# Minibinder design against an OmpR-family response regulator

The target is an OmpR-family DNA-binding response regulator from a two-component system of candidate phyla bacteria, or possibly one domain of it.

Target sequence: MRILLVENNLSLATLIKTHLSKFHVFDLAKNLEQAHYFLDIKNYDLLLTDLSLPDGKSYELCDYLKENRITLPILFLTAELDIKKRVSCLQNGEDYLLKPFNMLELEAKISNLLEKNSKQPVRKLKNANLKLDHFAHQVHMDDKEIKLNRKEFLLLELFLKHRQQVLSKATLAEKIWQEEEVLFGNSIEMTISHLRRKLGKNFIKTIKGVGYIFKNN

Starting binder: GKSSKYSYSVDIVSITEENGEFFAYVYTSPNGGKVDPVIIPAQKFANYLKRLVKKGKVDKEKLKKQLEELAEKYKDKPKVKAQIEEFIKAVDQ

Backbone model:
Amino acid sequence: MRILLVENNLSLATLIKTHLSKFHVFDLAKNLEQAHYFLDIKNYDLLLTDLSLPDGKSYELCDYLKENRITLPILFLTAELDIKKRVSCLQNGEDYLLKPFNMLELEAKISNLLEKNSKQPVRKLKNANLKLDHFAHQVHMDDKEIKLNRKEFLLLELFLKHRQQVLSKATLAEKIWQEEEVLFGNSIEMTISHLRRKLGKNFIKTIKGVGYIFKNN
Amino acid sequence: GKSSKYSYSVDIVSITEENGEFFAYVYTSPNGGKVDPVIIPAQKFANYLKRLVKKGKVDKEKLKKQLEELAEKYKDKPKVKAQIEEFIKAVDQ
């Protein structure tokens, strides 16, 4: 899943990315101005934000989301839970996580919001003899573990959430790749090829000129 | 650039069509720096350009010239050219 992290403390931001990048792709905004910029140019699955930022309060982003009709769940990071500062984004779920927190707590909160908002399971995904466990970061086929690298795992997870749907190369780039990784043109195709080889049975088909589809076998 | 009057840059690499939707492959940068390319859905990109021009964050005439040159490049792809003309329309608003 692609997450916009709005955090002015670089040490905390790095810690979050280091521990949770195996589950998600992060863009970092250090303030509200940068958060607006990223929201202008990209689609996200979750907004992870400090409640207080150098240039204002992050619940100001709720007005931006409503104005633009964006359905985006928000997880607020706060030093104290203050009921007067709670914001209900009518189109979105929101939750709060009190500092200090550990990374398993953070990921559990993220996964709960993503599952609630999407109506799709996040923790365990399956298709025939193929099973993916999000928290264990494990994939099994016929009860035998398949070792996937980070990109392969994220790609398989995305496909399992969108079975029988054609995912364009641009959609895959938007959800899983950083801008610098797209620069060299064939990183997506190489990851598809490696994943296809590891899964076998033609689970992933290329629709020429359109994208890729994950099929039931 | 450090000498730029404008705080944003936009350099459009290509426009593509996927599943009947259009995407802009662009280099764009707040504060005049360079970033790696970004892939932006056409509707978001049109809105982005409109906001940048309205707020004076980009050189409108330079951007419009770039879009016009790009439309000529795609003259043999009428649907892509039409999308570029929508970007020009957004810049002129």

All structures and binding outcomes here are computational predictions, and none has been measured experimentally.

## Candidate 1: K44Y

K44Y, in the binder's first helix, is predicted to diminish binding. An aromatic ring replaces a flexible, positively charged side chain, but neither this candidate nor the starting design docks convincingly, so no contact explains the difference.

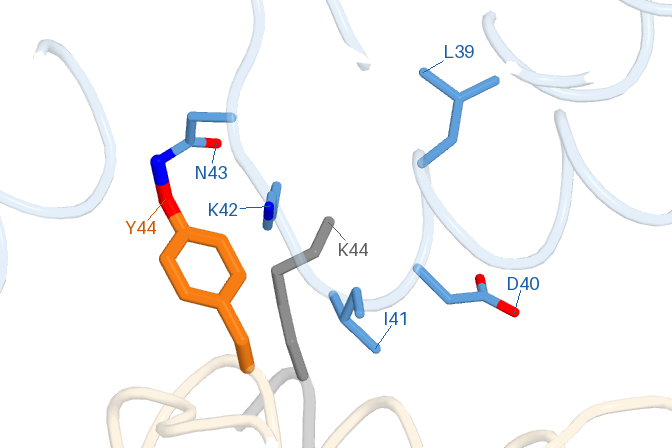
K44Y beside target residues Leu39 to Asn43, with the old side chain gray, the new one orange and the target blue. The close-ups each come from a single predicted structure, whose polar contacts are dashed; the text goes by what most predictions agree on, which may be fewer bonds.

## Candidate 2: E18K

With E18K, the binder is predicted to bind more weakly than the starting design, still the incumbent. The replacement reverses a charge on the first strand, but the complex is too uncertain to interpret.

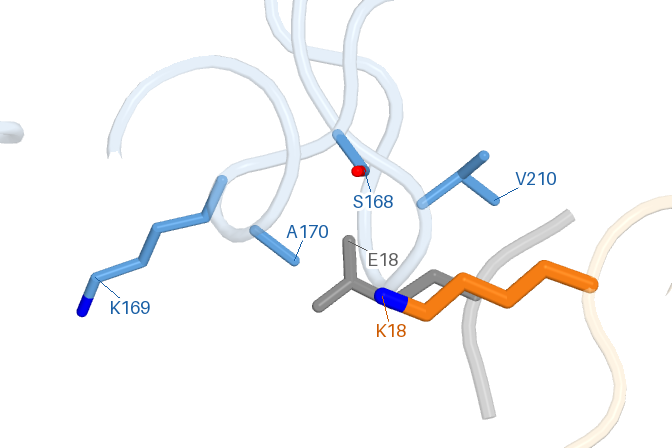
E18K with target Ser168, Lys169, Ala170 and Val210.

## Candidate 3: I40R

I40R is predicted to be deleterious. It puts a long, charged side chain at a hydrophobic position on the third strand, again without a dependable binding mode.

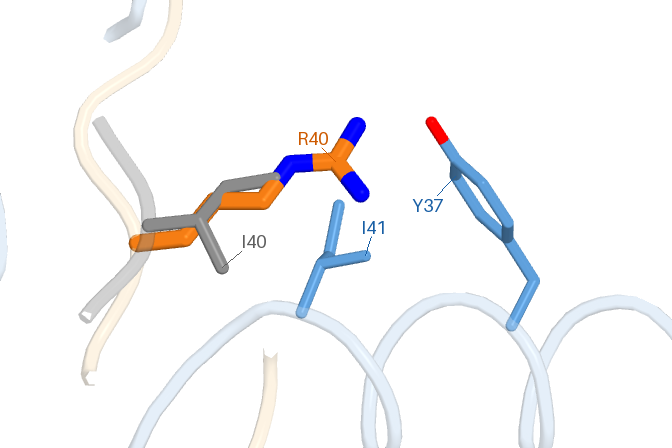
I40R with target Tyr37 and Ile41.

## Candidate 4: E18S, T28I and Y48F

Combining E18S, T28I and Y48F is expected to give a weaker binder. The first strand loses a charge, while the second strand and first helix each lose a hydroxyl. The docking remains unresolved, and no single replacement can be blamed.

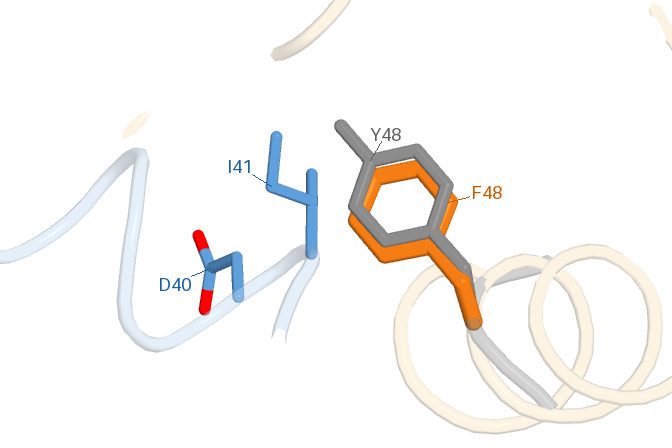
Y48F with target Asp40 and Ile41, the earlier binder superimposed on the candidate.

## Candidate 5: E18D, N19S and P30N

Together, E18D, N19S and P30N are predicted to diminish binding. Two neighbouring polar side chains get shorter and the second strand loses a rigid proline, but there are no trustworthy contacts to compare.

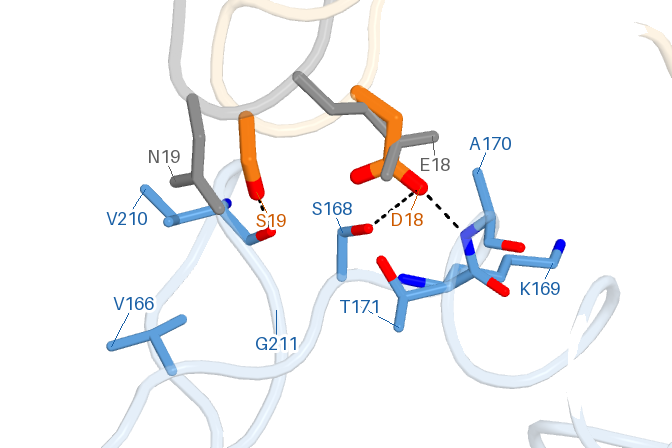
E18D and N19S near target Val166, Lys169, Ala170 and Val210.

## Candidate 6: T28S

The T28S candidate is predicted to bind more weakly. Serine keeps the hydroxyl but lacks the branching that suits threonine to a strand. With the placement uncertain, that is only a possible reason.

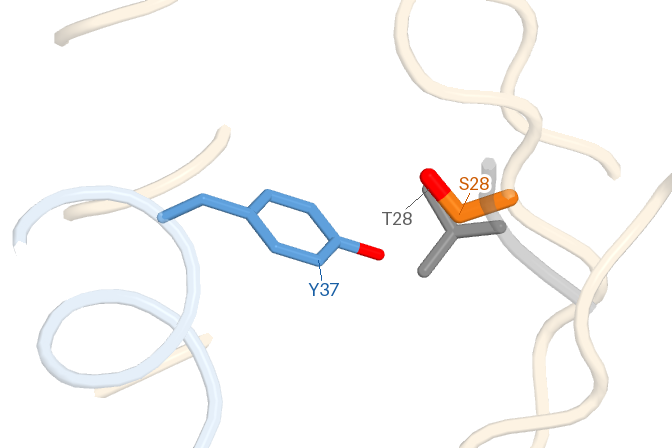
T28S with target Tyr37.

## Candidate 7: K44R

K44R is predicted to be deleterious, although it preserves the positive charge. Like the other comparisons so far, this one involves two unreliable complexes and deserves caution.

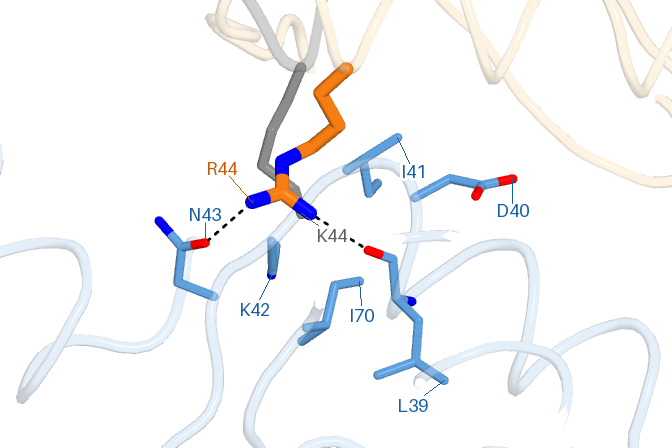
K44R with target Leu39 to Asn43 and Ile70.

## Candidate 8: D36V

D36V, in a binder loop, is predicted to boost binding and becomes the incumbent. The binder now takes up a well-defined position, with Val36 just grazing target Tyr37. So light a contact hardly explains the gain. Removing the aspartate may matter more, since the nearby target residues Glu179 and Glu180 could repel it.

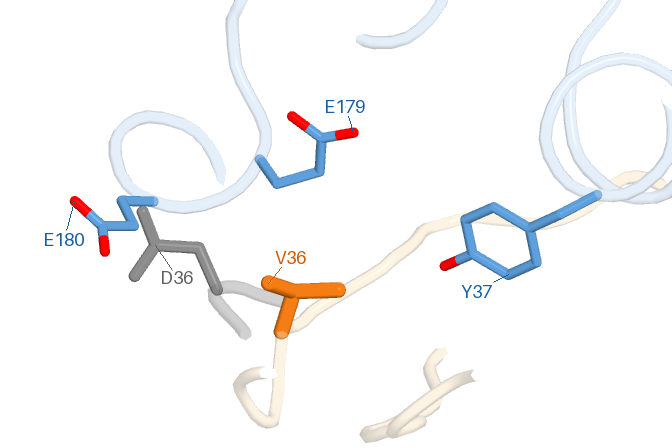
D36V with target Tyr37, Glu179 and Glu180.

## Candidate 9: Y48F

Added to the Val36 incumbent, Y48F is predicted to be neutral. Either ring rests against target Tyr37, Asp40 and Ile41, which suggests that the hydroxyl contributes little. Elsewhere, binder Pro37 gains contact with target Glu180, while binder Asn31 loses its hydrogen bond to target Glu33. The incumbent keeps Tyr48.

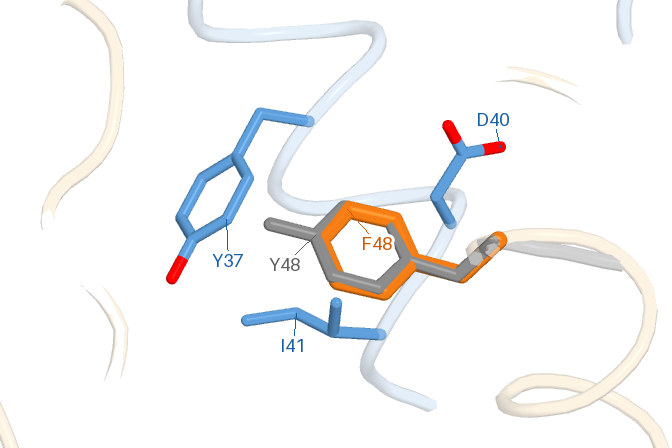
Y48F with target Tyr37, Asp40 and Ile41.

## Candidate 10: K44E, Y48F and K57A

The candidate carrying K44E, Y48F and K57A is predicted to bind far more weakly, and it no longer docks reliably. In the incumbent, binder Lys44 hydrogen-bonds to the backbone of target Leu39 and lies against Asp40, Lys42 and Asn43. Binder Lys57, in a loop, forms a salt bridge with target Glu33.

A glutamate at binder position 44 cannot donate that hydrogen bond and would bring like charge near target Asp40, while alanine cannot form the salt bridge. Since Y48F alone is predicted to be neutral, the lysine replacements are the likelier culprits, though their effects cannot be separated.

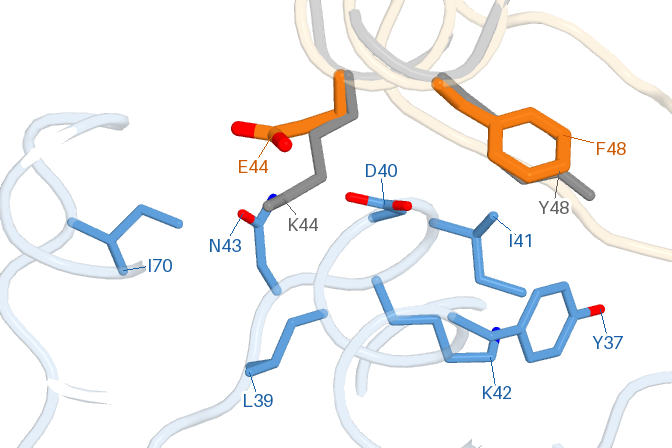
K44E and Y48F superimposed on the incumbent complex, with target Tyr37 and Leu39 to Asn43.

## Candidate 11: E18K

E18K, now on the Val36 background, is expected to make a much weaker binder. Binder Glu18 sits against target Ala170 and hydrogen-bonds to its backbone, whereas the lysine version has no settled position on the target. A carboxylate can accept a bond from a backbone NH. Lysine cannot, and it may also be repelled by the adjacent target Lys169.

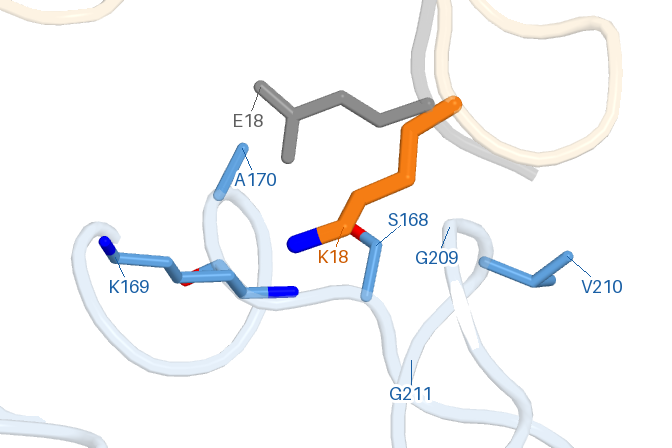
E18K overlaid on the incumbent complex, with target Ser168, Lys169, Ala170 and Val210.

## Candidate 12: S14K, P30M and G33F

With S14K, P30M and G33F, the binder is predicted to bind much more tightly, and all three pass into the incumbent. Binder Pro30 touches only target Tyr37, but methionine extends along the target helix to Glu33 and Gln34 as well. The binder's loop residue Gly33 has no persistent partner, whereas phenylalanine meets target Gln34, Tyr37 and Phe38. Position 14, on the first strand, makes no lasting contact with either side chain here.

Binder Thr28 gains a backbone hydrogen bond to target Tyr37 and contact with Ile41, and binder Val36 settles against Tyr37. Binder Asn31, Tyr48 and Arg51 lose contacts with target Glu33, Tyr37 and Tyr64, respectively. Better coverage of the target's aromatic patch plausibly drives the gain, but no replacement is tested alone.

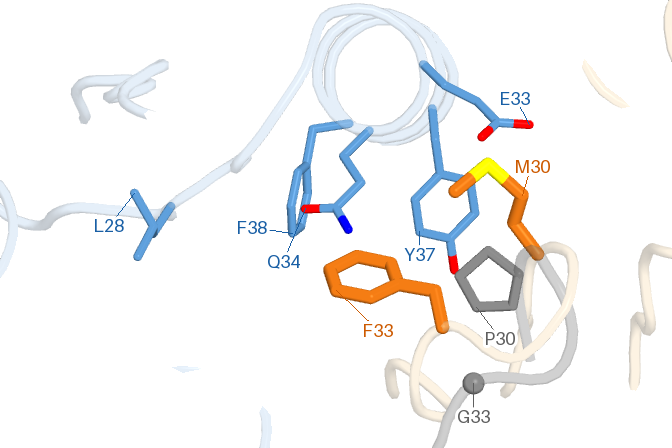
P30M and G33F with target Glu33, Gln34, Tyr37 and Phe38.

## Candidate 13: I39V

I39V, on the third strand, is predicted to be beneficial and is carried forward. Isoleucine contacts target Ala170 and Leu183, while valine, one carbon smaller, contacts Ala170 and Ala173.

Binder Glu18 gains a hydrogen bond to the backbone of target Lys169, and binder Val35 reaches target Tyr37 and Phe38. In exchange, binder Val36 leaves target Tyr37 and binder Pro41 leaves target Glu174. The smaller side chain may let the binder seat more comfortably against this alanine-bearing helix.

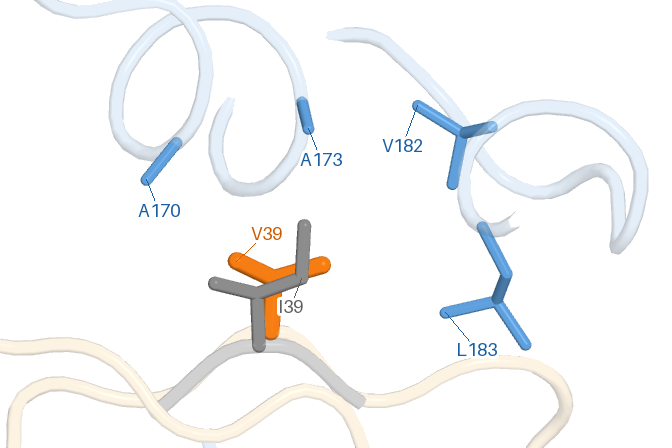
I39V with target Ala170, Ala173, Val182 and Leu183.

## Candidate 14: M30I, F33W and R51H

The combination of M30I, F33W and R51H is predicted to diminish binding sharply, and the complex becomes ill-defined. In the incumbent, Met30 and Phe33 cover the surface around target Tyr37, and Arg51, on the first helix, forms a salt bridge with target Asp40. Isoleucine has less reach than methionine, tryptophan needs more room than phenylalanine, and histidine is shorter than arginine and mostly uncharged. Any of these could be responsible.

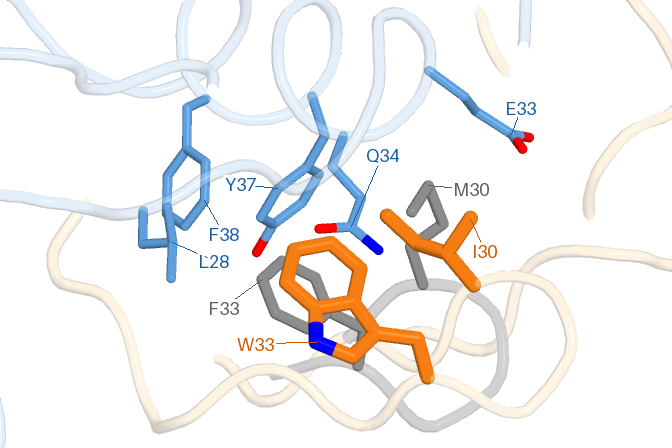
F33W and M30I with target Glu33, Gln34, Tyr37 and Phe38.

## Candidate 15: Y27H, P37M and Y48W

Y27H, P37M and Y48W together are expected to yield a far weaker binder. Binder Tyr27, on the second strand, hydrogen-bonds to target Glu180 and lies against it and Leu183, whereas histidine only brushes Leu183. Binder Pro37, in a loop, nestles among target Gln178, Glu179, Val182 and Leu183, and methionine keeps only the last two. Trp48 retains the tyrosine's contacts with target Asp40 and Ile41.

Smaller shifts go both ways, including a hydrogen bond gained between binder Thr28 and target Tyr37 and a contact lost between binder Tyr25 and target Leu183. The pattern points toward binder positions 27 and 37 without separating them.

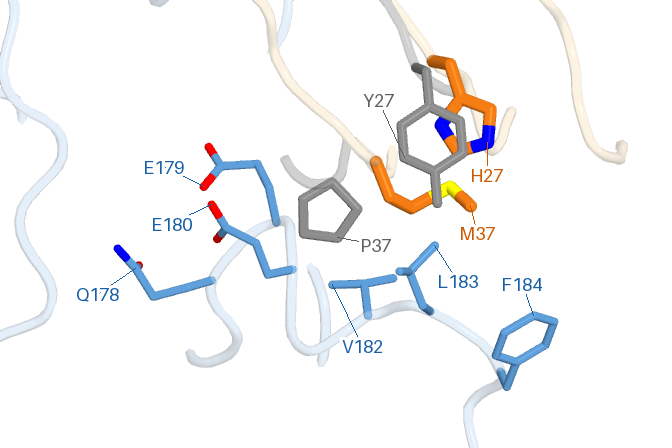
P37M and Y27H with target residues Gln178 to Phe184.

## Candidate 16: P37W

P37W alone is predicted to be strongly deleterious. Tryptophan gives up proline's snug fit and makes only glancing contact with target Glu179. Binder Glu18, Tyr25 and Tyr27 also lose interactions with target Lys169, Leu183 and Glu180, respectively. A new salt bridge from binder Lys34 to target Glu179 and extra packing by binder Val36 do not compensate. As with methionine, the likely problem is a larger, more flexible residue at a site that suits a compact, rigid one.

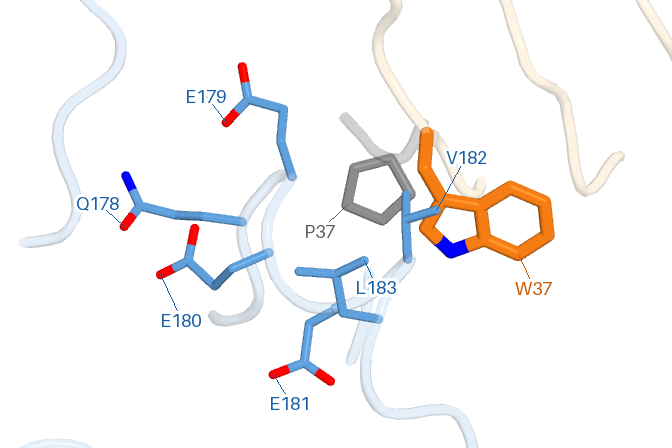
P37W with target Gln178, Glu179, Val182 and Leu183.

## The final design

The best design is candidate 13, carrying S14K, P30M, G33F, D36V and I39V. It has a confidently modelled interface and is predicted to bind far more tightly than the starting design. In this complex, binder Lys14 hydrogen-bonds to the backbone of target Leu183, and binder Val36 rests against target Glu180.

Final sequence: GKSSKYSYSVDIVKITEENGEFFAYVYTSMNGFKVVPVVIPAQKFANYLKRLVKKGKVDKEKLKKQLEELAEKYKDKPKVKAQIEEFIKAVDQ

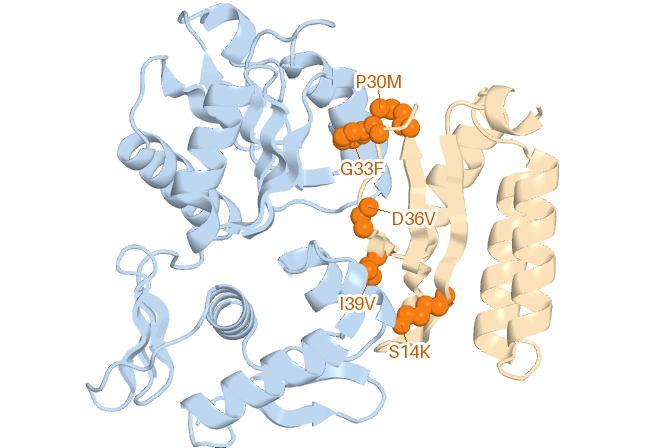
The final complex, target pale blue and binder pale orange, with side chains that differ from the start as orange spheres.

## What this target wants from a binder

The predictions favor a binder that spans two target surfaces. On the helix bearing Tyr37, Phe38 and Ile41, they favor hydrophobic coverage from binder Met30, Phe33, Val35 and Ile40, with backbone hydrogen bonds from Thr28 and Ser29. Around target Asp40, they favor binder Lys44 as a hydrogen-bond donor, Arg51 as a salt-bridge partner, and tyrosine or phenylalanine at position 48.

On the second surface, from target Lys169 to Leu183, compact side chains fare best: valine at binder position 39 and proline at 37. The preferred polar anchors are binder Glu18, bonded to the backbone of target Lys169 and Ala170, and binder Tyr27, bonded to target Glu180.

The predictions argue against lysine at binder position 18, aspartate at 36 and bulk at 37. Replacing binder Tyr27, Met30, Phe33, Lys44 or Arg51 also looks risky, although that evidence comes from combined replacements or uncertain complexes.